# Reading a Three-Helix Minibinder Against a Ferritin/Dps-Family Protein

The target is a ferritin/Dps-family protein from Bacteroidota, and the binder is a designed protein of 90 residues.

Target sequence: MQADIGIPEVQTEKIVDMLHKTLADEHVLLIKTRNYHWNIRSSSFMELHKFYETQYEIITHLIDETAERVTQLGEQAIGTMKEFLSITRLEEGPYHQQQEQQIRQLLHDHEELCKHLRSHVEKSEKYNDPVTTDFLTGVLAQHEKMAWMLRSFLK

Starting binder sequence: GRPLTDAERARLRKAIRTFKYFAARYRRSAIRRGGPGAEEAIRLLDELSERYLTEEFRRYRNDPDAMRRFVEEEAVPRLREIMEEYERRQ

Computed backbone of the complex, before any changes:
């Protein structure tokens, strides 16, 4: 059933496209963070193992909220790996076991997503959907915080 | 030119998959909504998709970054224009 909440359908489609791209990126990042959580070999193993777990738990929550925002707008959320891989701005892999390589890869991905989210926030302001603008701003803040934590490992 | 690397070929395929995703999404949207102009929108989406997939994308088959930009800045926006015109008829 389509929602009748004061947003024209063409604007809703553009908003949902942004949310779906975000959802796709978050799934790729979730899997990459879990990959490194499983595969880390480091003298700081316990710290990094737990740190990565904390980060992918945050991403899992963001995923749920992003998909639910799509359905709150009256659209069906995408939910297949093929769809995520078709529209994600991130790349899968690579495998790394060493701490610095893992951190640099995740930091790069979080920073790329921050750039896309900043653009989405700006564009969403044109669509008269302050709830989505506020939501995406919150998602951006979370990725900036996660990036800052990752960056702090690299000195 | 030189042969593309595996990574470059993957980026080309990705760009084409991105275009196909949006073409399918907008086509399904027009079918689901129906109403004035829906059949024309579907026909135009199909015609445009065929032209890009069989003709226009060939120009970029050796340049993954240009293909990605063309998809994002030209091809997908052209699909969206069809949907915007369809919306105006509602």

The structures and the binding outcomes described here are all computed predictions, not laboratory measurements.

## The Lys14 end of helix 1

Each variant was built on the best design so far, called the current lead, which at first was the starting design. The first mutation was K14A. Lys14 sat early in the binder's helix 1, where its side chain hydrogen-bonded to the backbone of the target's Thr88 and packed against that same residue. Once K14A was adopted, the binder was predicted to bind the target more loosely, so Lys14 stayed. The model no longer settled on a trustworthy placement for the binder. Alanine is short and uncharged, so it probably could not replace lysine's long polar reach to Thr88.

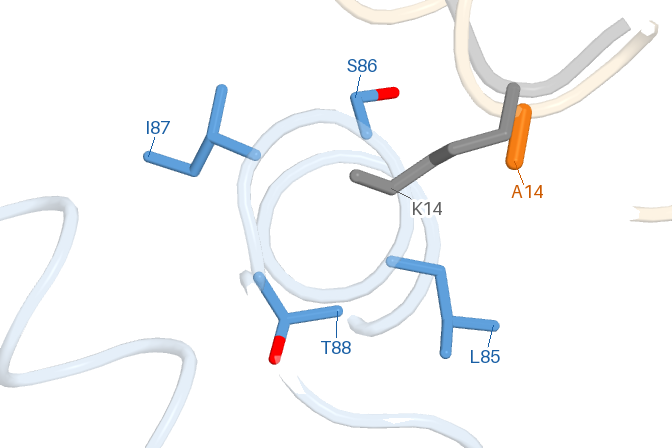
Close-up of K14A, with the old side chain in gray, the new one in orange and the target's Leu85, Ser86, Ile87 and Thr88 in blue. Dashes in these pictures mark polar contacts in a single prediction; the description keeps to bonds found in a majority of the models.

## The middle of helix 1 and its helix 3 neighbors

The next variant was Y21F/R25Y/R80K. In the current lead, Tyr21 packed on the target's Glu83 and Ile87, while Arg25, one turn further along helix 1, formed salt bridges with the target's Asp17 and Glu75. Arg80, on helix 3, packed on the target's Lys14 and paired with Asp17. Of the two, the current lead and this variant, the better predicted binder was the current lead, and none of the three mutations was kept. The variant's docked position was too uncertain to read contacts from. A plausible factor is that Tyr25 carried no positive charge to answer Asp17 and Glu75, though the mutations were not tested separately here.

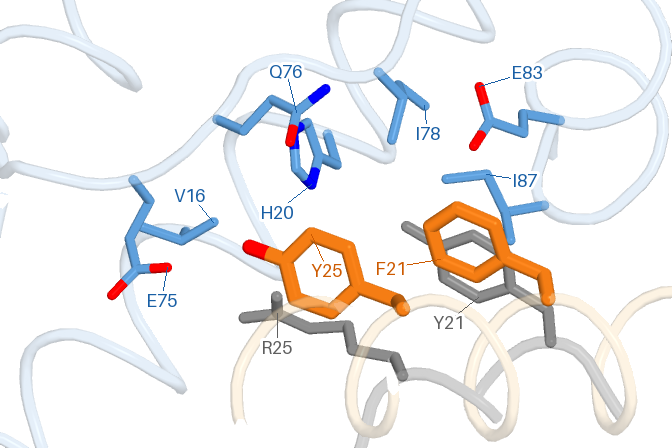
Close-up of Y21F/R25Y with the target's Val16, His20, Glu75, Gln76, Ile78, Glu83 and Ile87.

R11G/R25Y/E84K/E87D came next. Arg11 made only marginal contact with the target's Glu91, and Arg25 held its salt bridges to Asp17 and Glu75. On helix 3, Glu84 formed a salt bridge with the target's Lys14, and Glu87 packed on the target's Val10. After R11G/R25Y/E84K/E87D, the binder was predicted to hold on to the target more loosely than the current lead did, and the lead did not change. Again the model gave no dependable binding position. E84K probably hurt by placing a positive charge opposite the target's positive Lys14, but the other three mutations may have contributed.

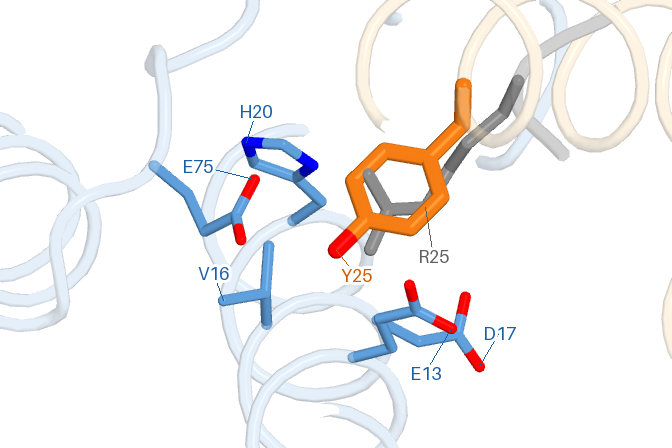
Close-up of R25Y with the target's Glu13, Val16, Asp17, His20 and Glu75.

A single mutation followed, F22V. Phe22 packed on the target's Asp17, Lys21 and Ile87, laying an aromatic ring across a mixed patch of charged and greasy side chains. Once F22V was adopted, the binder was predicted to bind the target more loosely, and Phe22 was retained. The variant had no reliable pose. Valine is smaller and has no ring, so it likely covered too little of that patch.

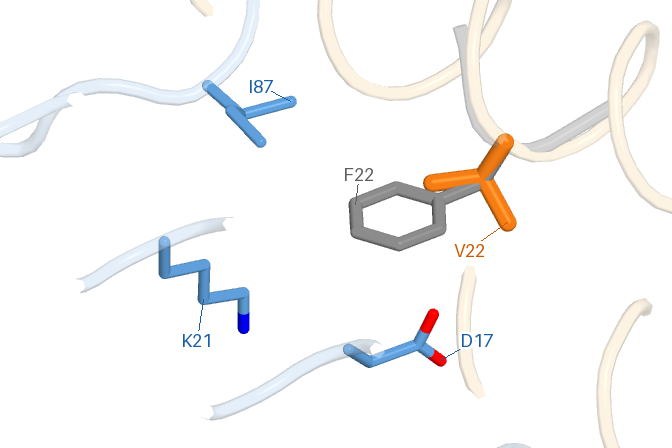
Close-up of F22V, laid onto the earlier design's pose, with the target's Asp17, Lys21 and Ile87.

K14E/R17T/E87D returned to the start of the helix. Lys14 still hydrogen-bonded to the backbone of Thr88 and packed on it, Arg17 only grazed the target's Leu85 and Ser86, and Glu87 packed on Val10. Of the two, the current lead and K14E/R17T/E87D, the better predicted binder was the current lead, which went forward unchanged. The interface could not be placed with confidence. Glu14 reversed the charge of the lysine, which may have cost the contact with Thr88, although the three mutations cannot be told apart.

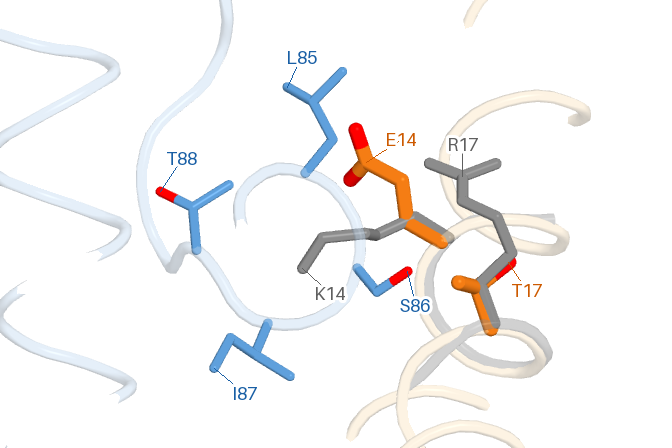
Close-up of K14E/R17T, laid onto the earlier design's pose, with the target's Leu85, Ser86, Ile87 and Thr88.

R17Q/F22H/R25L/R80N altered four positions at once. Arg17 was a peripheral contact near Leu85 and Ser86, and Phe22 covered Asp17, Lys21 and Ile87. Arg25 bridged Asp17 and Glu75, and Arg80 paired with Asp17 while packing on the target's Lys14. After these mutations, the binder was predicted to hold on to the target more loosely than the current lead did, so all four were dropped. No contacts could be assigned with any certainty. The variant removed both arginines that had paired with Asp17, and the lost charge probably mattered, though its share cannot be separated out.

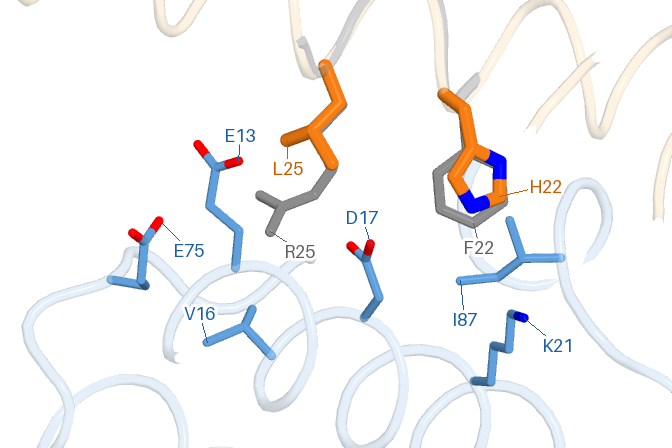
Close-up of F22H/R25L, laid onto the earlier design's pose, with the target's Glu13, Val16, Asp17, Lys21, Glu75 and Ile87.

## Position 26, the aromatic pair and the tail of helix 3

Y26K changed a residue next to Arg25 in sequence. Tyr26 made a hydrogen bond to the target's Asp17. Once Y26K was adopted, the binder was predicted to bind the target about as before, and the current lead kept its tyrosine. Here the pose held, and Lys26 formed a salt bridge with Asp17. One polar contact seems to have replaced another at the same acid, for no net gain.

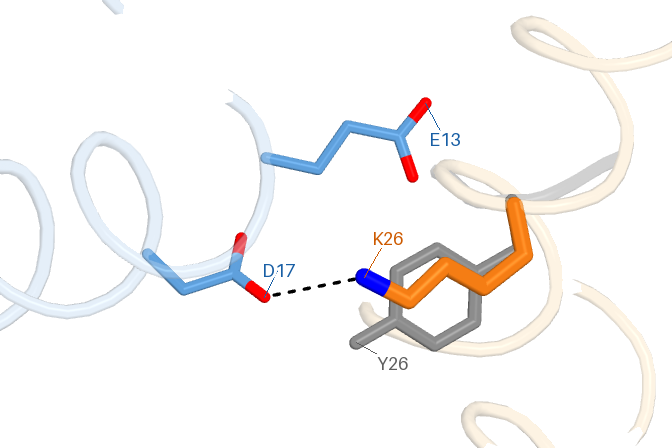
Close-up of Y26K with the target's Glu13 and Asp17.

Y21I/F22L/R80K/E87P replaced both neighboring aromatics. Tyr21 packed on Glu83 and Ile87, and Phe22 on Asp17, Lys21 and Ile87. Arg80 paired with Asp17 and packed on the target's Lys14, and Glu87 rested on Val10. Of the two, the current lead and this variant, the better predicted binder was the current lead, and the variant was set aside. The model lost its grip on where the binder sat. Isoleucine and leucine are greasy but not aromatic, so losing two rings together may explain part of the drop, with the new proline another possible culprit.

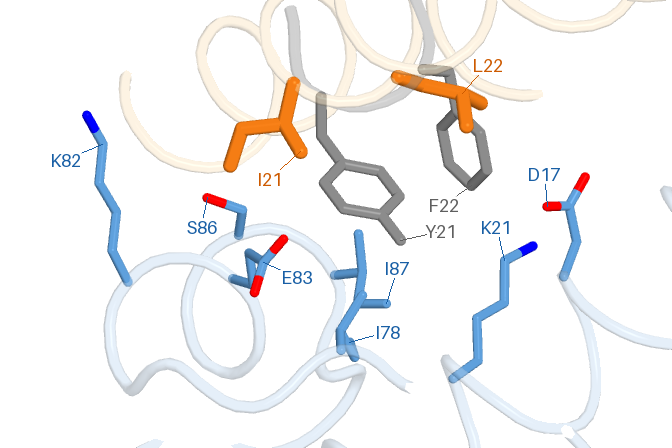
Close-up of Y21I/F22L, laid onto the earlier design's pose, with the target's Asp17, Lys21, Ile78, Lys82, Glu83, Ser86 and Ile87.

E87D was then tried alone. Glu87, near the end of helix 3, packed on the target's Val10. After E87D, the binder was predicted to hold on to the target more tightly than the current lead did, and Asp87 became part of the new lead. Asp87 still packed on Val10, while elsewhere Arg25 now also packed on Asp17 and Arg32 gained a salt bridge with the target's Glu9. The shorter acid perhaps fitted better beside the small, greasy valine.

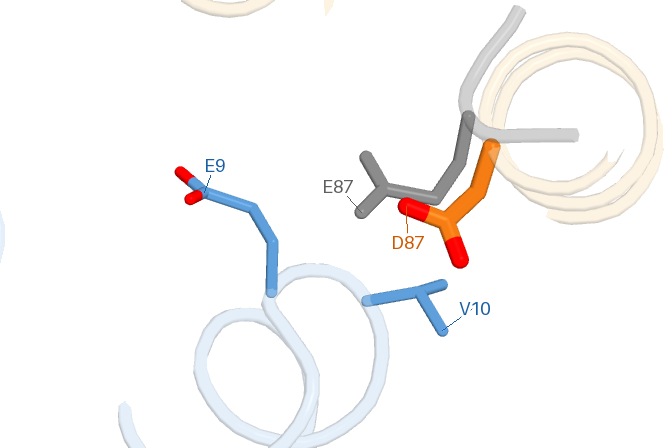
Close-up of E87D with the target's Glu9 and Val10.

## The aromatic and charged face of helix 1

R17T/Y21M/F22K/R25H was built on that new lead. Arg17 just brushed Ser86, Tyr21 packed on Ile78, Glu83 and Ile87, and Phe22 on Asp17, Lys21 and Ile87. Arg25 bridged Asp17 and Glu75, packed on Asp17 and hydrogen-bonded to the backbone of Glu13. Once these mutations were adopted, the binder was predicted to bind the target far more loosely, and the lead stood. There was no credible pose to examine. The variant stripped both aromatic rings from this face, which probably weakened its packing, but no single mutation can be blamed.

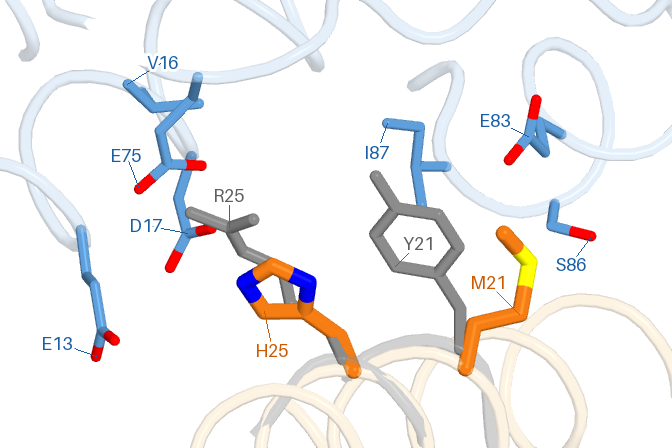
Close-up of Y21M/R25H, laid onto the earlier design's pose, with the target's Glu13, Val16, Asp17, Glu75, Glu83, Ser86 and Ile87.

R11H/K14Y/S29N/M83N spread its mutations widely. Arg11 had a glancing contact with the target's Glu91, and Lys14 hydrogen-bonded to the backbone of Ser86 and Thr88. Ser29 hydrogen-bonded to Glu13, which Met83, on helix 3, only just reached. Of the two, the current lead and R11H/K14Y/S29N/M83N, the better predicted binder was the current lead, by a wide margin, and it was left as it was. The model could not commit to a binding position. Tyr14 lacked lysine's charge and flexible reach, a likely though unproven part of the loss.

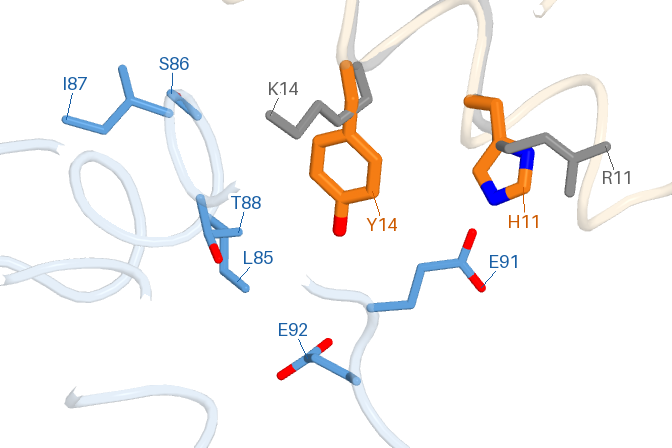
Close-up of R11H/K14Y, laid onto the earlier design's pose, with the target's Leu85, Ser86, Ile87, Thr88, Glu91 and Glu92.

F22W/Y26R/S29Q changed three residues along one helix. Phe22 packed on Asp17, Lys21 and Ile87, Tyr26 hydrogen-bonded to Asp17, and Ser29 hydrogen-bonded to Glu13. After F22W/Y26R/S29Q, the binder was predicted to hold on to the target far more tightly than the current lead did, and all three mutations were carried forward. Trp22 packed on the same three residues as before, Arg26 formed a salt bridge with Asp17, and Gln29 packed on Glu13. Lys14 gained a hydrogen bond to the backbone of Leu85, Tyr21 reached Ser86, and Arg32 added a salt bridge with Glu75. Arg25 no longer packed on Asp17, and Arg80 no longer sat close to the like-charged Lys21. The larger aromatic and the added positive charge both suit this patch, but the variant does not show which mutation mattered most.

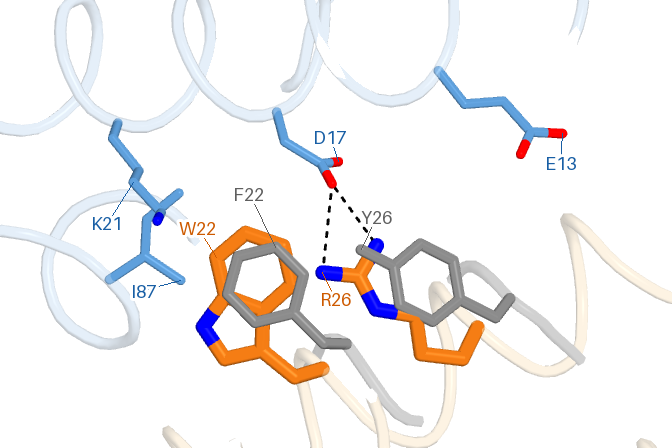
Close-up of F22W/Y26R with the target's Glu13, Asp17, Lys21 and Ile87.

K14R/Y21W/R32K/R33D tested the improved helix at both ends. Lys14 hydrogen-bonded to the backbone of Leu85, and Tyr21 packed on Glu83, Ser86 and Ile87. Arg32 bridged Glu9 and Glu75, while Arg33 packed on Glu9 and Val10 and paired with Glu13. Once these four mutations were adopted, the binder was predicted to bind the target far more loosely, and none survived. The computed complex was too uncertain to interpret. Asp33 put a negative charge near the target's Glu9 and Glu13, so repulsion probably contributed.

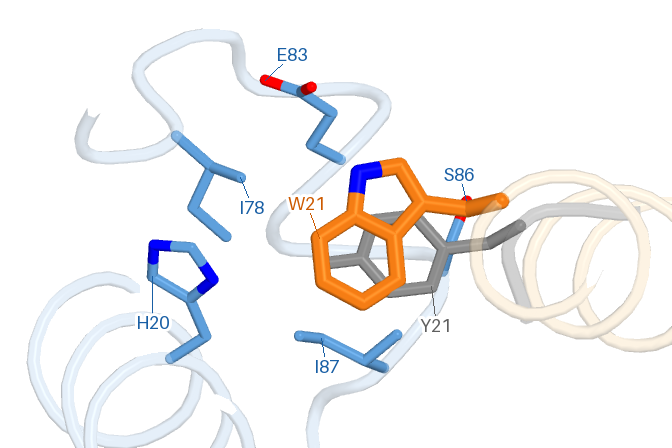
Close-up of Y21W, laid onto the earlier design's pose, with the target's His20, Ile78, Glu83, Ser86 and Ile87.

## The far end of helix 1 and position 87

R32K/R33N/D87G touched the same acidic end. Arg32 bridged Glu9 and Glu75, Arg33 packed on Glu9 and Val10 and paired with Glu13, and Asp87 packed on Val10. Of the two, the current lead and this variant, the better predicted binder was the current lead, so the arginines and Asp87 remained. This time the pose was clear. Lys32 kept only the bridge to Glu75, Asn33 made a hydrogen bond to Glu13, and Gly87 had no lasting contact. Arg80 gained a salt bridge with Asp17 and Lys14 packed on Ser86, but Lys14 lost its hydrogen bond to the backbone of Leu85 and Arg25 its bridge to Glu75. Weaker charge pairing with the target's acids is a reasonable explanation, shared among the mutations.

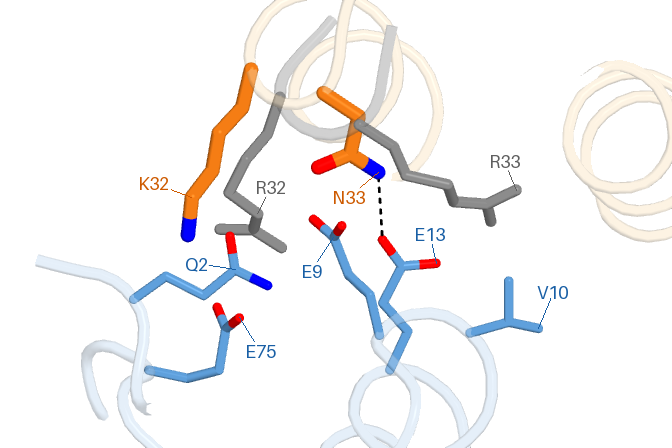
Close-up of R32K/R33N with the target's Gln2, Glu9, Val10, Glu13 and Glu75.

E50R/R61E/V76L/D87N combined one interface position with three outside it. Asp87 packed on Val10, whereas Glu50, Arg61 and Val76 had no steady contact with the target. After E50R/R61E/V76L/D87N, the binder was predicted to hold on to the target more tightly than the current lead did, and the four mutations entered the lead together. Asn87 still packed on Val10, the other three new residues still made no steady target contact, and Lys14 now packed on Ser86. These contacts do not reveal which mutation helped.

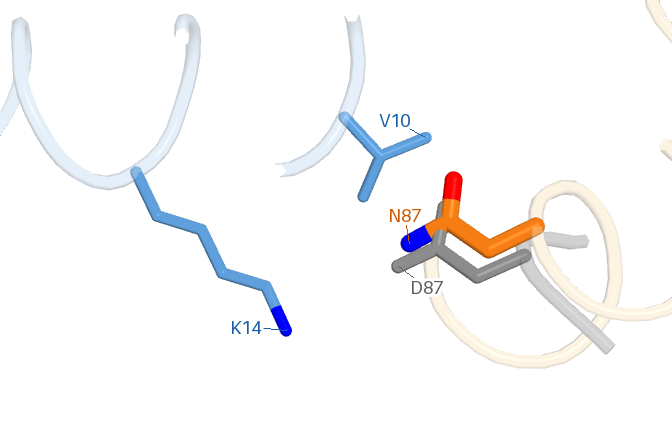
Close-up of D87N with the target's Val10 and Lys14.

R33K isolated one arginine. Arg33 packed on Glu9 and Val10 and formed a salt bridge with Glu13. Once R33K was adopted, the binder was predicted to bind the target more loosely, and Arg33 was restored. Lys33 kept the salt bridge with Glu13 and packed on Glu9 and Glu13, but no longer on Val10. Keeping the charge was evidently not enough, perhaps because lysine lacks arginine's broad, flat end group.

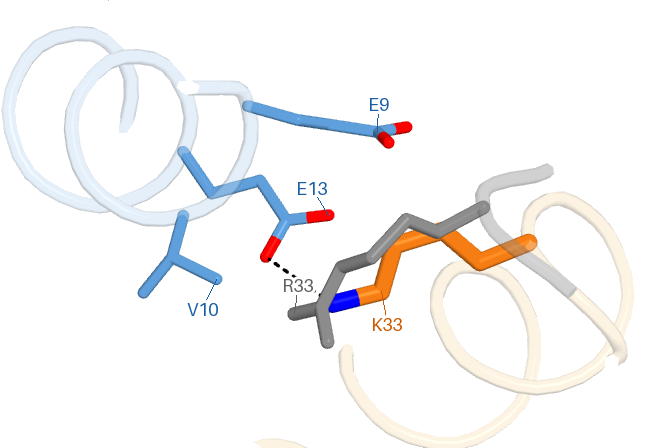
Close-up of R33K with the target's Glu9, Val10 and Glu13.

## Position 21 by itself

Y21F removed only a hydroxyl group. Tyr21 packed on Glu83, Ser86 and Ile87. Of the two, the current lead and Y21F, the better predicted binder was neither, and the tyrosine was kept. Phe21 packed on those three residues and also on Ile78. Arg25 gained a hydrogen bond to the backbone of Glu13, while Lys14 stopped packing on Ser86. The aromatic ring, rather than the hydroxyl, probably does most of the work here.

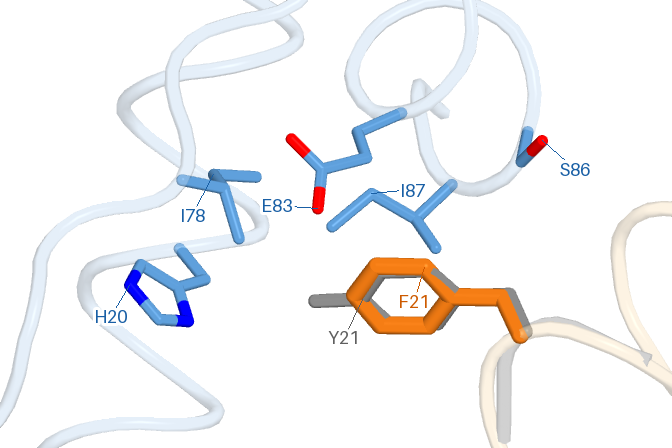
Close-up of Y21F with the target's His20, Ile78, Glu83, Ser86 and Ile87.

## The finished interface

The best design overall was the lead that emerged from E50R/R61E/V76L/D87N, which also carried F22W/Y26R/S29Q. It was predicted to bind far more tightly than the starting design.

Final binder sequence: GRPLTDAERARLRKAIRTFKYWAARRRRQAIRRGGPGAEEAIRLLDELSRRYLTEEFRRYENDPDAMRRFVEEEALPRLREIMEEYNRRQ

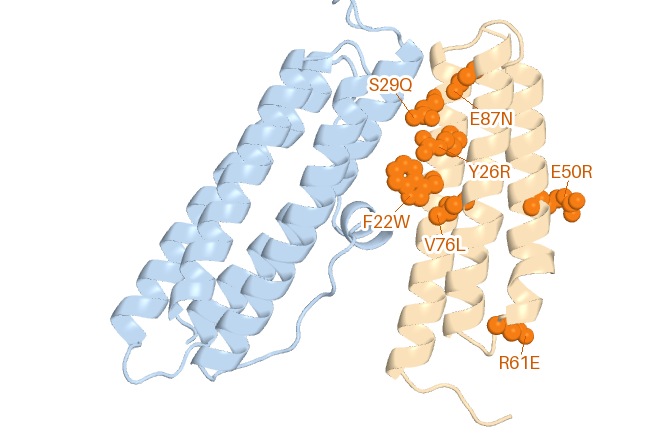
The whole final complex, with the target in pale blue, the binder in pale orange and the side chains that differ from the start shown as orange spheres.

## What this target wants from a binder

The predictions favor a helix that presents aromatic rings in its middle and positive charge around them. Position 21 wants an aromatic: Tyr and Phe were equivalent, while Ile, Met and Trp appeared only in weaker combinations. Position 22 wants a large ring over Asp17, Lys21 and Ile87. Valine alone was worse than Phe, and Trp belonged to the most helpful combination.

The target's acids, Glu9, Glu13, Asp17 and Glu75, favor basic partners. Arg33 is the best supported, since even lysine was worse there. Arg25 and Arg32 look valuable, but their replacements were always tested alongside other mutations. At position 26, Lys merely matched Tyr, and Arg came in with a successful group. Gln29 arrived in that same group, so its own value is unknown.

Lys14 should stay, because alanine alone weakened the predicted binding, and Glu, Tyr and Arg fared no better in combinations. On helix 3, position 87 favors a compact polar side chain against Val10. Asp alone improved on Glu, and Asn did well in company, whereas Gly and Pro appeared only in weaker variants. Glu84 pairs sensibly with the target's Lys14, though it was never tested alone.

The things to avoid are small or non-aromatic residues at position 22, and probably also acids facing the target's acidic patch. Changing several contact residues at once is also risky, and it hides which one mattered.